Mutating an antibody against a Rhodococcus protein

The target is the colicin D immunity protein domain-containing protein from Rhodococcus.

Target sequence: MSAIGRAAEQALIFIPTIEAFVDGRNNADVFEKAYLRLVKRTPGILEREVSEIVNGLFGDVDAYVAEDRLRGDDDLDAGQLLTCATAALVKLRQLSRDG

Starting antibody Fv, numbered sequentially along each chain: VH: QVQLVQSGAEVKKPGASVKVSCKGSGYTFLASFVHWVRQAPGQRLEWIGEILLALRSTKYNQKFKGRVTLTVDISASTAYMELSSLRSEDTAVYYCARKSLLVGLDFDIWGQGTLVTVSS VL: DVVMTQSPLSLPVTPGEPASISCRSSQSLLDDLGDNLLNWYLQKPGQSPQLLIYGASNRASGVPDRFSGSGSGTDFTLKISRVEAEDVGVYYCMQSLQSPWTFGQGTKVEIK

Folding the sequences together gives this model.
Amino acid sequence: MSAIGRAAEQALIFIPTIEAFVDGRNNADVFEKAYLRLVKRTPGILEREVSEIVNGLFGDVDAYVAEDRLRGDDDLDAGQLLTCATAALVKLRQLSRDG
Amino acid sequence: QVQLVQSGAEVKKPGASVKVSCKGSGYTFLASFVHWVRQAPGQRLEWIGEILLALRSTKYNQKFKGRVTLTVDISASTAYMELSSLRSEDTAVYYCARKSLLVGLDFDIWGQGTLVTVSS
Amino acid sequence: DVVMTQSPLSLPVTPGEPASISCRSSQSLLDDLGDNLLNWYLQKPGQSPQLLIYGASNRASGVPDRFSGSGSGTDFTLKISRVEAEDVGVYYCMQSLQSPWTFGQGTKVEIK
């Protein structure tokens, strides 16, 4: 299987969890936990194109702070996290189609 | 409808192997885990292992010590469990179950079960 | 391996009465994100298991609200506020914190 085919299949691992948040089916707190668990449970080496998107969003999730009073200047609120997740979703959907 | 359909009952002799199939339909098959669980008569449910389908990544219960192999045929939307060196204590109903990658869908769909009988 | 212990193992109930099932784990089921990785399943006669409760206290989709889960760490409880005839079967707790995933012995709920 080609690297493009592997990347397309790998993108399918992450799309449902991100999509549920972007579509409003899950709130930011639910998404944070679901995404962190998914990343921790996904073994092996991802193709670079998938890995860059997944790790970028992992960093955004790690910067998310739900409570306003606890949030510092470099932290994200739920709306900013939604923007990041939407961008990641668009990229992953494109990879899944390229396969 | 979302479902998992397993292959039919098997009767085997000690020392043989069995391969049970689990066909998924009604959902994106690759975007999930398939887990295998068995239930011997009078005993509790016992986890055998899992496969993350898109990566073909497996994790096994050490109890089976290399006797079990989990595989997938993507084109057929079918996962397989092969158990080798069968013993009488391997007599059980074997289930496949989906673990969705979404929250709240852990083992939300189970196959109907496959009775494997190992008789001496 | 994490040992899961259910009690009682047999639970005859009168329809309309409450039922309560205990599950204890040999070690804490709290993960590093603050969730208890404890699920409850029901296996009705002649059927495959079905998910009732995940994360100790969250009802799965389509599960009636007469089912509730509670507990944290090592001690967990499933309650049925008003048992119906369709609730008979064997109830299992399962932990998914550490491989291998392990189940309790099962609790057979039946109408007396």
């Amino acid at each position: 299987m080609s690297a493009i085919g592997r990347a397309a299949e790998q993108a399918l691992i992450f799309i449902p969890t991100i999509e549920a948040f972007v579509d409003g089916r899950n709130n930011a707190d639910v998404f944070e936990k679901a995404y962190l668990r998914l990343v921790k449970r996904t073994p092996g080496i991802l193709e670079r194109e998938v890995s860059e998107i997944v790790n970028g969003l992992f960093g955004d999730v790690d910067a998310y702070v739900a409570e306003d009073r606890l949030r510092g200047d470099d932290d994200l609120d739920a709306g900013q996290l939604l923007t990041c997740a939407t961008a990641a979703l668009v990229k992953l959907r494109q990879l899944s189609r390229d396969g | 409808q979302v479902q998992l359909v397993q292959s039919g009952a098997e009767v085997k002799k000690p020392g043989a192997s069995v391969k049970v199939s689990c066909k998924g339909s009604g959902y994106t098959f690759l975007a999930s885990f398939v887990h295998w669980v068995r239930q011997a008569p009078g005993q509790r449910l016992e986890w055998i292992g899992e496969i993350l389908l898109a990566l073909r990544s497996t994790k096994y219960n050490q109890k089976f010590k290399g006797r079990v192999t989990l595989t997938v045929d993507i084109s057929a939307s079918t996962a397989y469990m092969e158990l080798s060196s069968l013993r009488s204590e391997d007599t059980a109903v074997y289930y496949c179950a989906r673990k969705s990658l979404l929250v709240g869908l852990d083992f939300d769909i189970w196959g109907q079960g496959t009775l494997v009988t190992v008789s001496s | 391996d994490v040992v899961m212990t259910q009690s009682p193992l047999s639970l005859p109930v009168t329809p309309g009465e409450p039922a309560s099932i205990s599950c204890r784990s040999s070690q804490s089921l709290l993960d590093d994100l603050g969730d208890n990785l404890l699920n409850w399943y029901l296996q009705k006669p002649g059927q495959s298991p079905q998910l009732l409760i995940y994360g100790a206290s969250n009802r799965a989709s389509g599960v009636p609200d007469r089912f509730s889960g509670s507990g944290s760490g090592t001690d967990f409880t499933l309650k049925i506020s008003r048992v119906e005839a369709e609730d008979v079967g064997v109830y299992y707790c399962m932990q998914s914190l550490q491989s291998p995933w392990t189940f309790g012995q099962g609790t057979k709920v039946e109408i007396k």

All structures and outcomes here come from computation, not from experiment.

Should we prioritize light D31T when choosing which binders to make? No, predicted binding falls. In CDR-L1, light D31 forms a salt bridge with target R37. Threonine has no charge to offer, which may be why the variant cannot be placed reliably on the target.

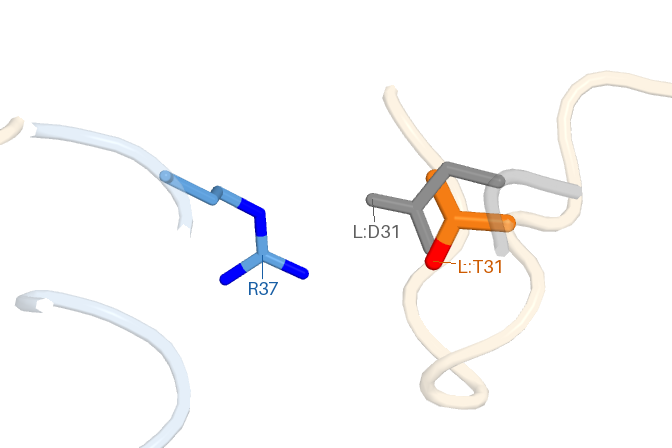
Light D31T is laid onto the parent's pose near target R37, with the old side chain gray, the new one orange and the target blue. In every panel, a dashed line is a polar contact in that particular model; some don't hold up in repeat predictions, and the text doesn't count them.

Does heavy R56G help or hurt? It hurts, by prediction. This CDR-H2 arginine pairs with target E9, and with glycine the binding geometry becomes uncertain. Losing the salt bridge and loosening the backbone could both contribute.

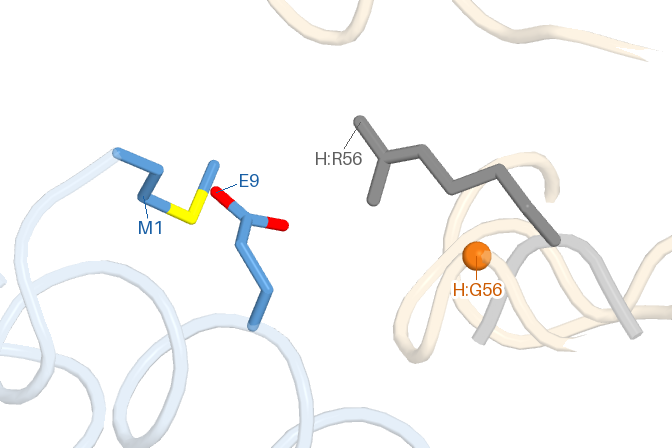
Heavy R56G is shown with target M1 and E9.

If the heavy L30D variant were built, would it beat the parent? Probably not; it is expected to fall short. The CDR-H1 leucine rests against target E9 and L12. Aspartate would bring a negative charge to an acidic and a hydrophobic neighbor, a likely mismatch, and no dependable complex emerges.

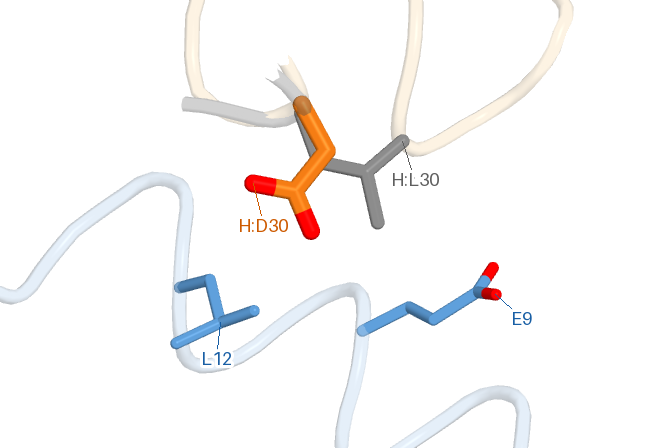
Heavy L30D is shown with target E9 and L12.

Does heavy L101F deserve priority? Yes, predicted binding rises. In CDR-H3, leucine contacts target I13 and L38, and its backbone hydrogen-bonds to target T17. Phenylalanine keeps the hydrophobic contacts and reaches target R41, while the hydrogen bond goes and heavy V103 leaves target A34. The broad ring may fit this surface better, though the contacts alone do not establish the cause. This variant becomes the parent.

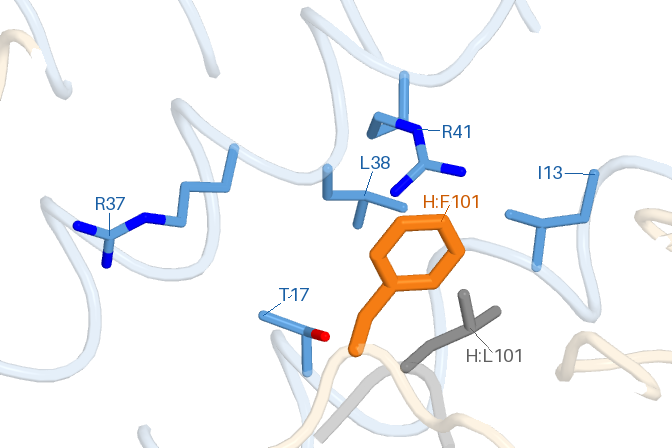
Heavy L101F is shown with target I13, T17, R37, L38 and R41.

Is light Q98E a help or a hindrance? Neither; computed binding is about the same. Heavy V103 regains target A34, but neither glutamine nor glutamate at this CDR-L3 position keeps in touch with the target, so the new charge appears to have no partner. We keep the parent.

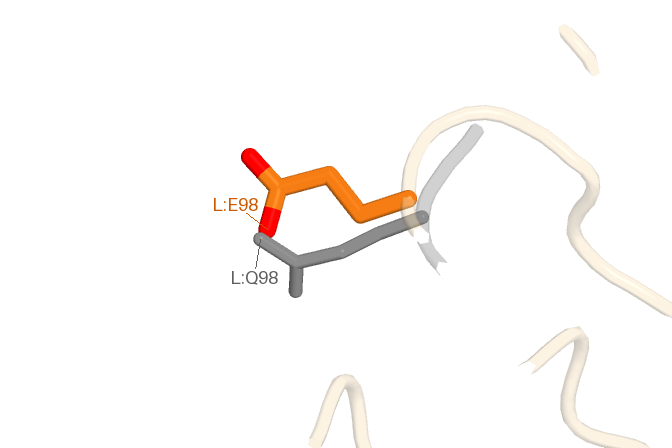
Light Q98E is shown with no target residue near enough to draw.

Would a binder carrying heavy L55G outdo the parent? No, it is predicted to fall far short. This CDR-H2 leucine nestles among target Q10, I13 and P43. Glycine removes the whole side chain, presumably leaving that patch uncovered, and the model finds no convincing way to dock the variant.

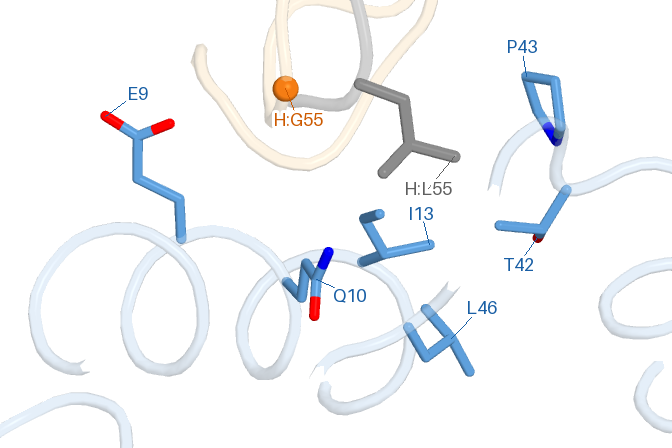
Heavy L55G is shown with target residues including Q10, I13 and P43.

Should heavy F101W move up our list? There is no particular reason; predicted binding hardly changes. Tryptophan holds target L38 and R41 but gives up I13. Elsewhere, heavy S57 meets target P43, and heavy K59 no longer sits near the like charge of target R41. These shifts may cancel, and phenylalanine stays.

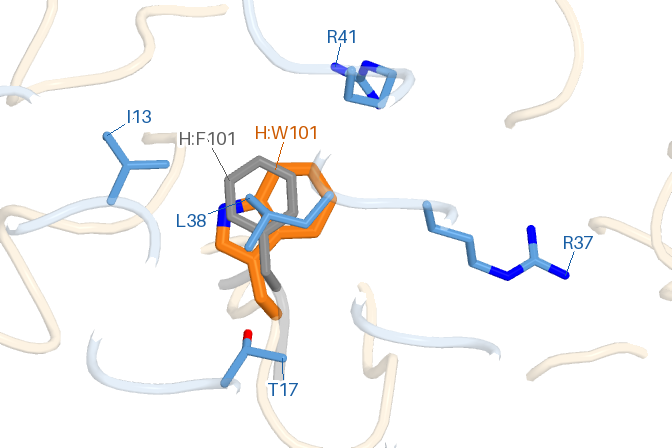
Heavy F101W is shown with target I13, T17, R37, L38 and R41.

Does light D35R help or hurt? It hurts predicted binding badly. The CDR-L1 aspartate forms salt bridges with target K33 and R37 and also lies against the latter. Arginine would probably turn that attraction into repulsion, and the variant has no trustworthy placement.

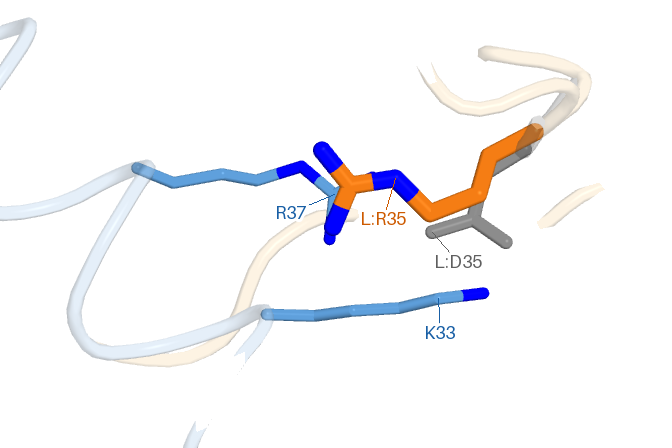
Light D35R is laid onto the parent's pose beside target K33 and R37.

Suppose we built heavy F101Q: would it win against the parent? Probably not; they are modelled as about even. Glutamine only grazes target I13, T17 and L38, where phenylalanine packed against I13, L38 and R41. However, heavy A31, L52 and V103 gain contacts with target L12, I13 and A34, respectively, and heavy K59 is no longer close to target R41. These changes may make up for the missing ring. The parent is unchanged.

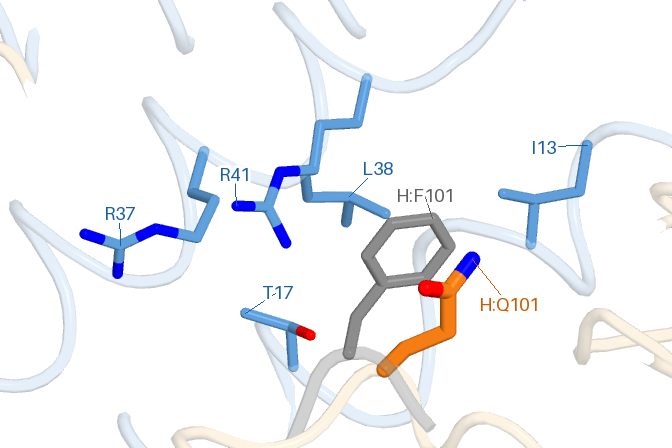
Heavy F101Q is shown with target I13, T17, R37, L38 and R41.

Is heavy F101I one to prioritize? No, computed binding drops. Isoleucine retains target I13 and L38 but misses R41. Despite new packing by heavy A31 and L52, and relief of the charge conflict at heavy K59, the salt bridges from heavy E50 to target R41 and light D31 to target R37 disappear. Branching next to the backbone may unsettle the surrounding fit.

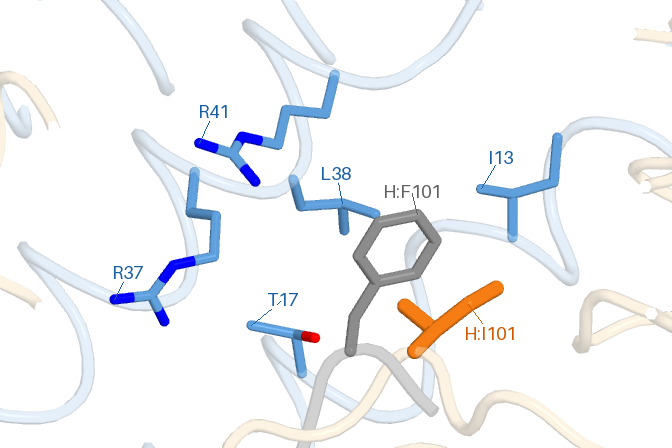
Heavy F101I is shown with target I13, T17, R37, L38 and R41.

What about heavy K99M: help or harm? It helps greatly, by prediction. The CDR-H3 lysine holds a positive charge near target R41, whereas methionine, similarly long but neutral, packs against that arginine. Exchanging repulsion for contact likely explains the gain. Heavy A31, L52 and L55 also pick up target L12, I13 and L46, respectively, while heavy L102 leaves target P16. The parent now carries heavy L101F and K99M.

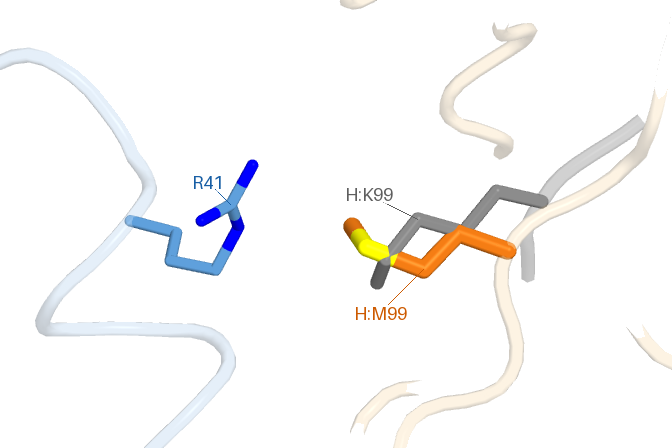
Heavy K99M is shown with target R41.

If made, would light L37E surpass this parent? Probably not; weaker binding is expected. The CDR-L1 leucine only brushes target R37, and glutamate forms a salt bridge to it, as does heavy D106. Alongside these and other gains, packing is lost between heavy L30 and target L12, heavy A31 and target P16, and heavy F101 and target R37. The new charge pairs may not repay that loss and the cost of shedding water.

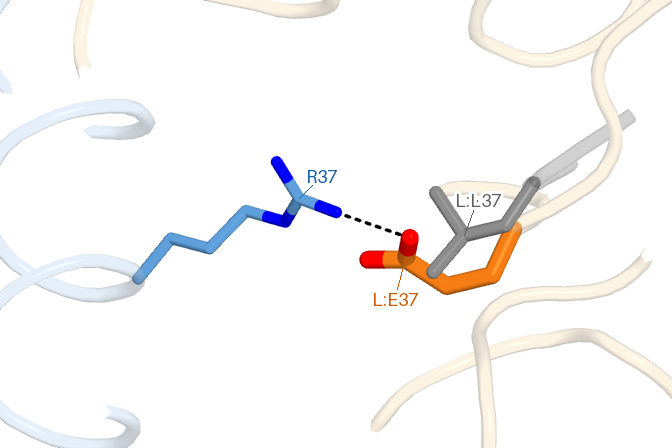
Light L37E is shown with target R37.

Should we put heavy M99G forward? No, predicted binding declines. Glycine loses methionine's hold on target R41. Heavy F101 and L105 also let go of target R37, and heavy A31 of target P16. Neutrality alone seems insufficient to match methionine, whose bulk probably matters too.

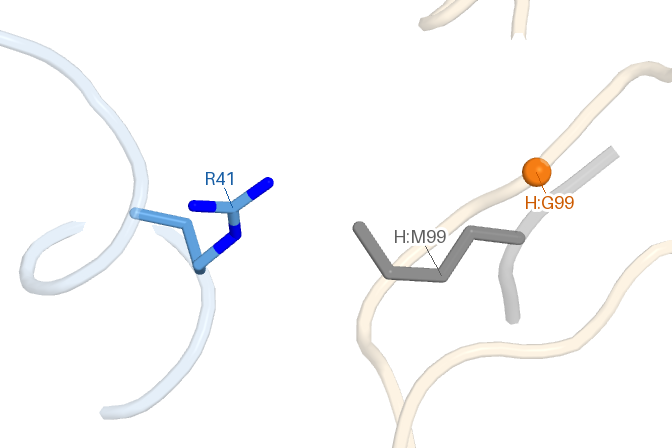
Heavy M99G is shown with target R41.

Does heavy L55I help or hurt? It hurts sharply in the calculation. The parent's leucine touches target Q10, I13, P43 and L46, and isoleucine keeps only Q10 and P43. Packing of heavy L105 on target R37 and light D35 on target K33 also goes. Since these side chains are isomers, shape is the likely cause.

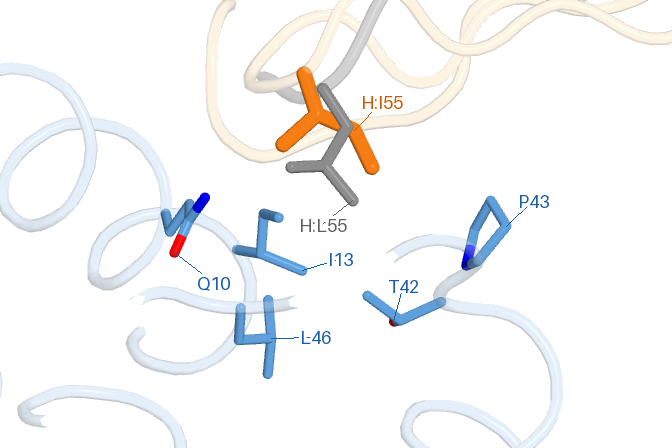
Heavy L55I is shown with target Q10, I13, T42, P43 and L46.

Would heavy L55V, once built, beat the parent? No, it is predicted to trail far behind. Of leucine's partners, valine retains only target Q10. Heavy L52 picks up target P43, but heavy L105 and light D35 lose the same packing as with isoleucine. A shorter side chain that branches early apparently cannot span this patch.

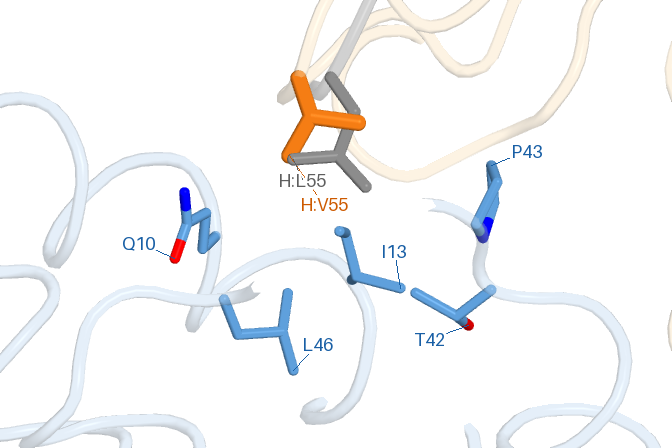
Heavy L55V is shown with target Q10, I13, T42, P43 and L46.

Is light L33P worth prioritizing? No, modelled binding falls steeply. This CDR-L1 leucine lies across target K33, L36 and R37, while proline merely skims R37. The lost cover over the target helix is the probable cause, and proline may also constrain the loop.

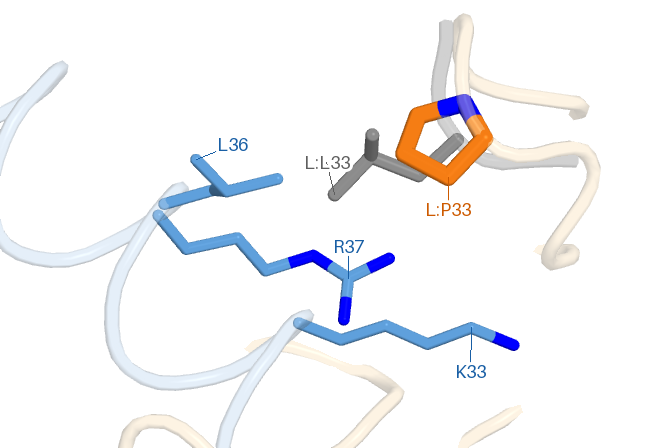
Light L33P is shown with target K33, L36 and R37.

Does light D35Q improve matters or worsen them? It worsens predicted binding. Glutamine still leans on target K33 and hydrogen-bonds to target R37, but aspartate's salt bridges are gone, and light L33 loses its packing on target R37. New backbone hydrogen bonds from heavy F101 and L102 do not make up the difference. Taken with light D35R, this suggests that the negative charge itself matters.

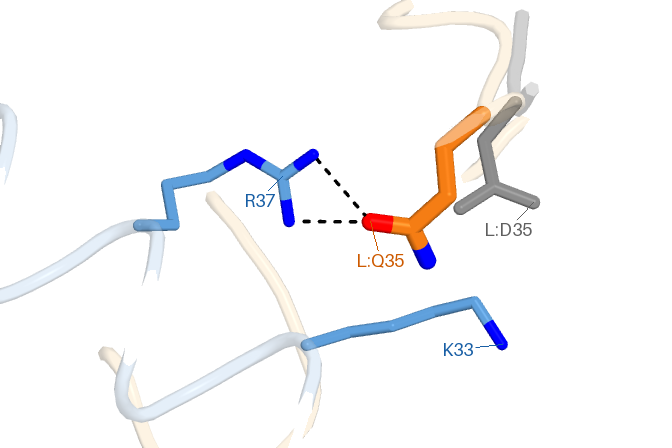
Light D35Q is shown with target K33 and R37.

The best design overall carries heavy L101F and heavy K99M. It is predicted to bind far better than the start, and its interface is modelled with confidence.

Final sequence: VH: QVQLVQSGAEVKKPGASVKVSCKGSGYTFLASFVHWVRQAPGQRLEWIGEILLALRSTKYNQKFKGRVTLTVDISASTAYMELSSLRSEDTAVYYCARMSFLVGLDFDIWGQGTLVTVSS VL: DVVMTQSPLSLPVTPGEPASISCRSSQSLLDDLGDNLLNWYLQKPGQSPQLLIYGASNRASGVPDRFSGSGSGTDFTLKISRVEAEDVGVYYCMQSLQSPWTFGQGTKVEIK

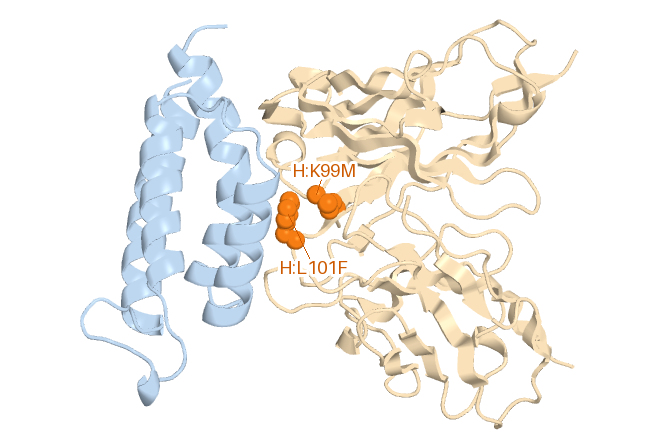
The final complex is shown with the target pale blue, the binder pale orange and the side chains of heavy L101F and K99M as orange spheres.

So what does this target want from a binder? The predictions favor complementary charges: aspartate at light 31 and 35 facing target R37 and K33, and arginine at heavy 56 facing target E9. The final model also pairs heavy E50 with target R41 and light D32 with target K40, though no mutation tests these. Beside target R41, heavy 99 does best with methionine, which is neutral and long enough to pack.

The predictions also favor leucine at heavy 30, at light 33 and especially at heavy 55, where even isoleucine is a poor substitute against target Q10, I13, P43 and L46. Heavy 101 is more tolerant: phenylalanine outperforms leucine and isoleucine, yet tryptophan and glutamine do about as well as phenylalanine.

They argue against positive charge at heavy 99 or light 35, against trimming contact residues to glycine, and against proline at light 33. They also caution against adding a salt bridge, as at light 37, at the expense of the packing elsewhere.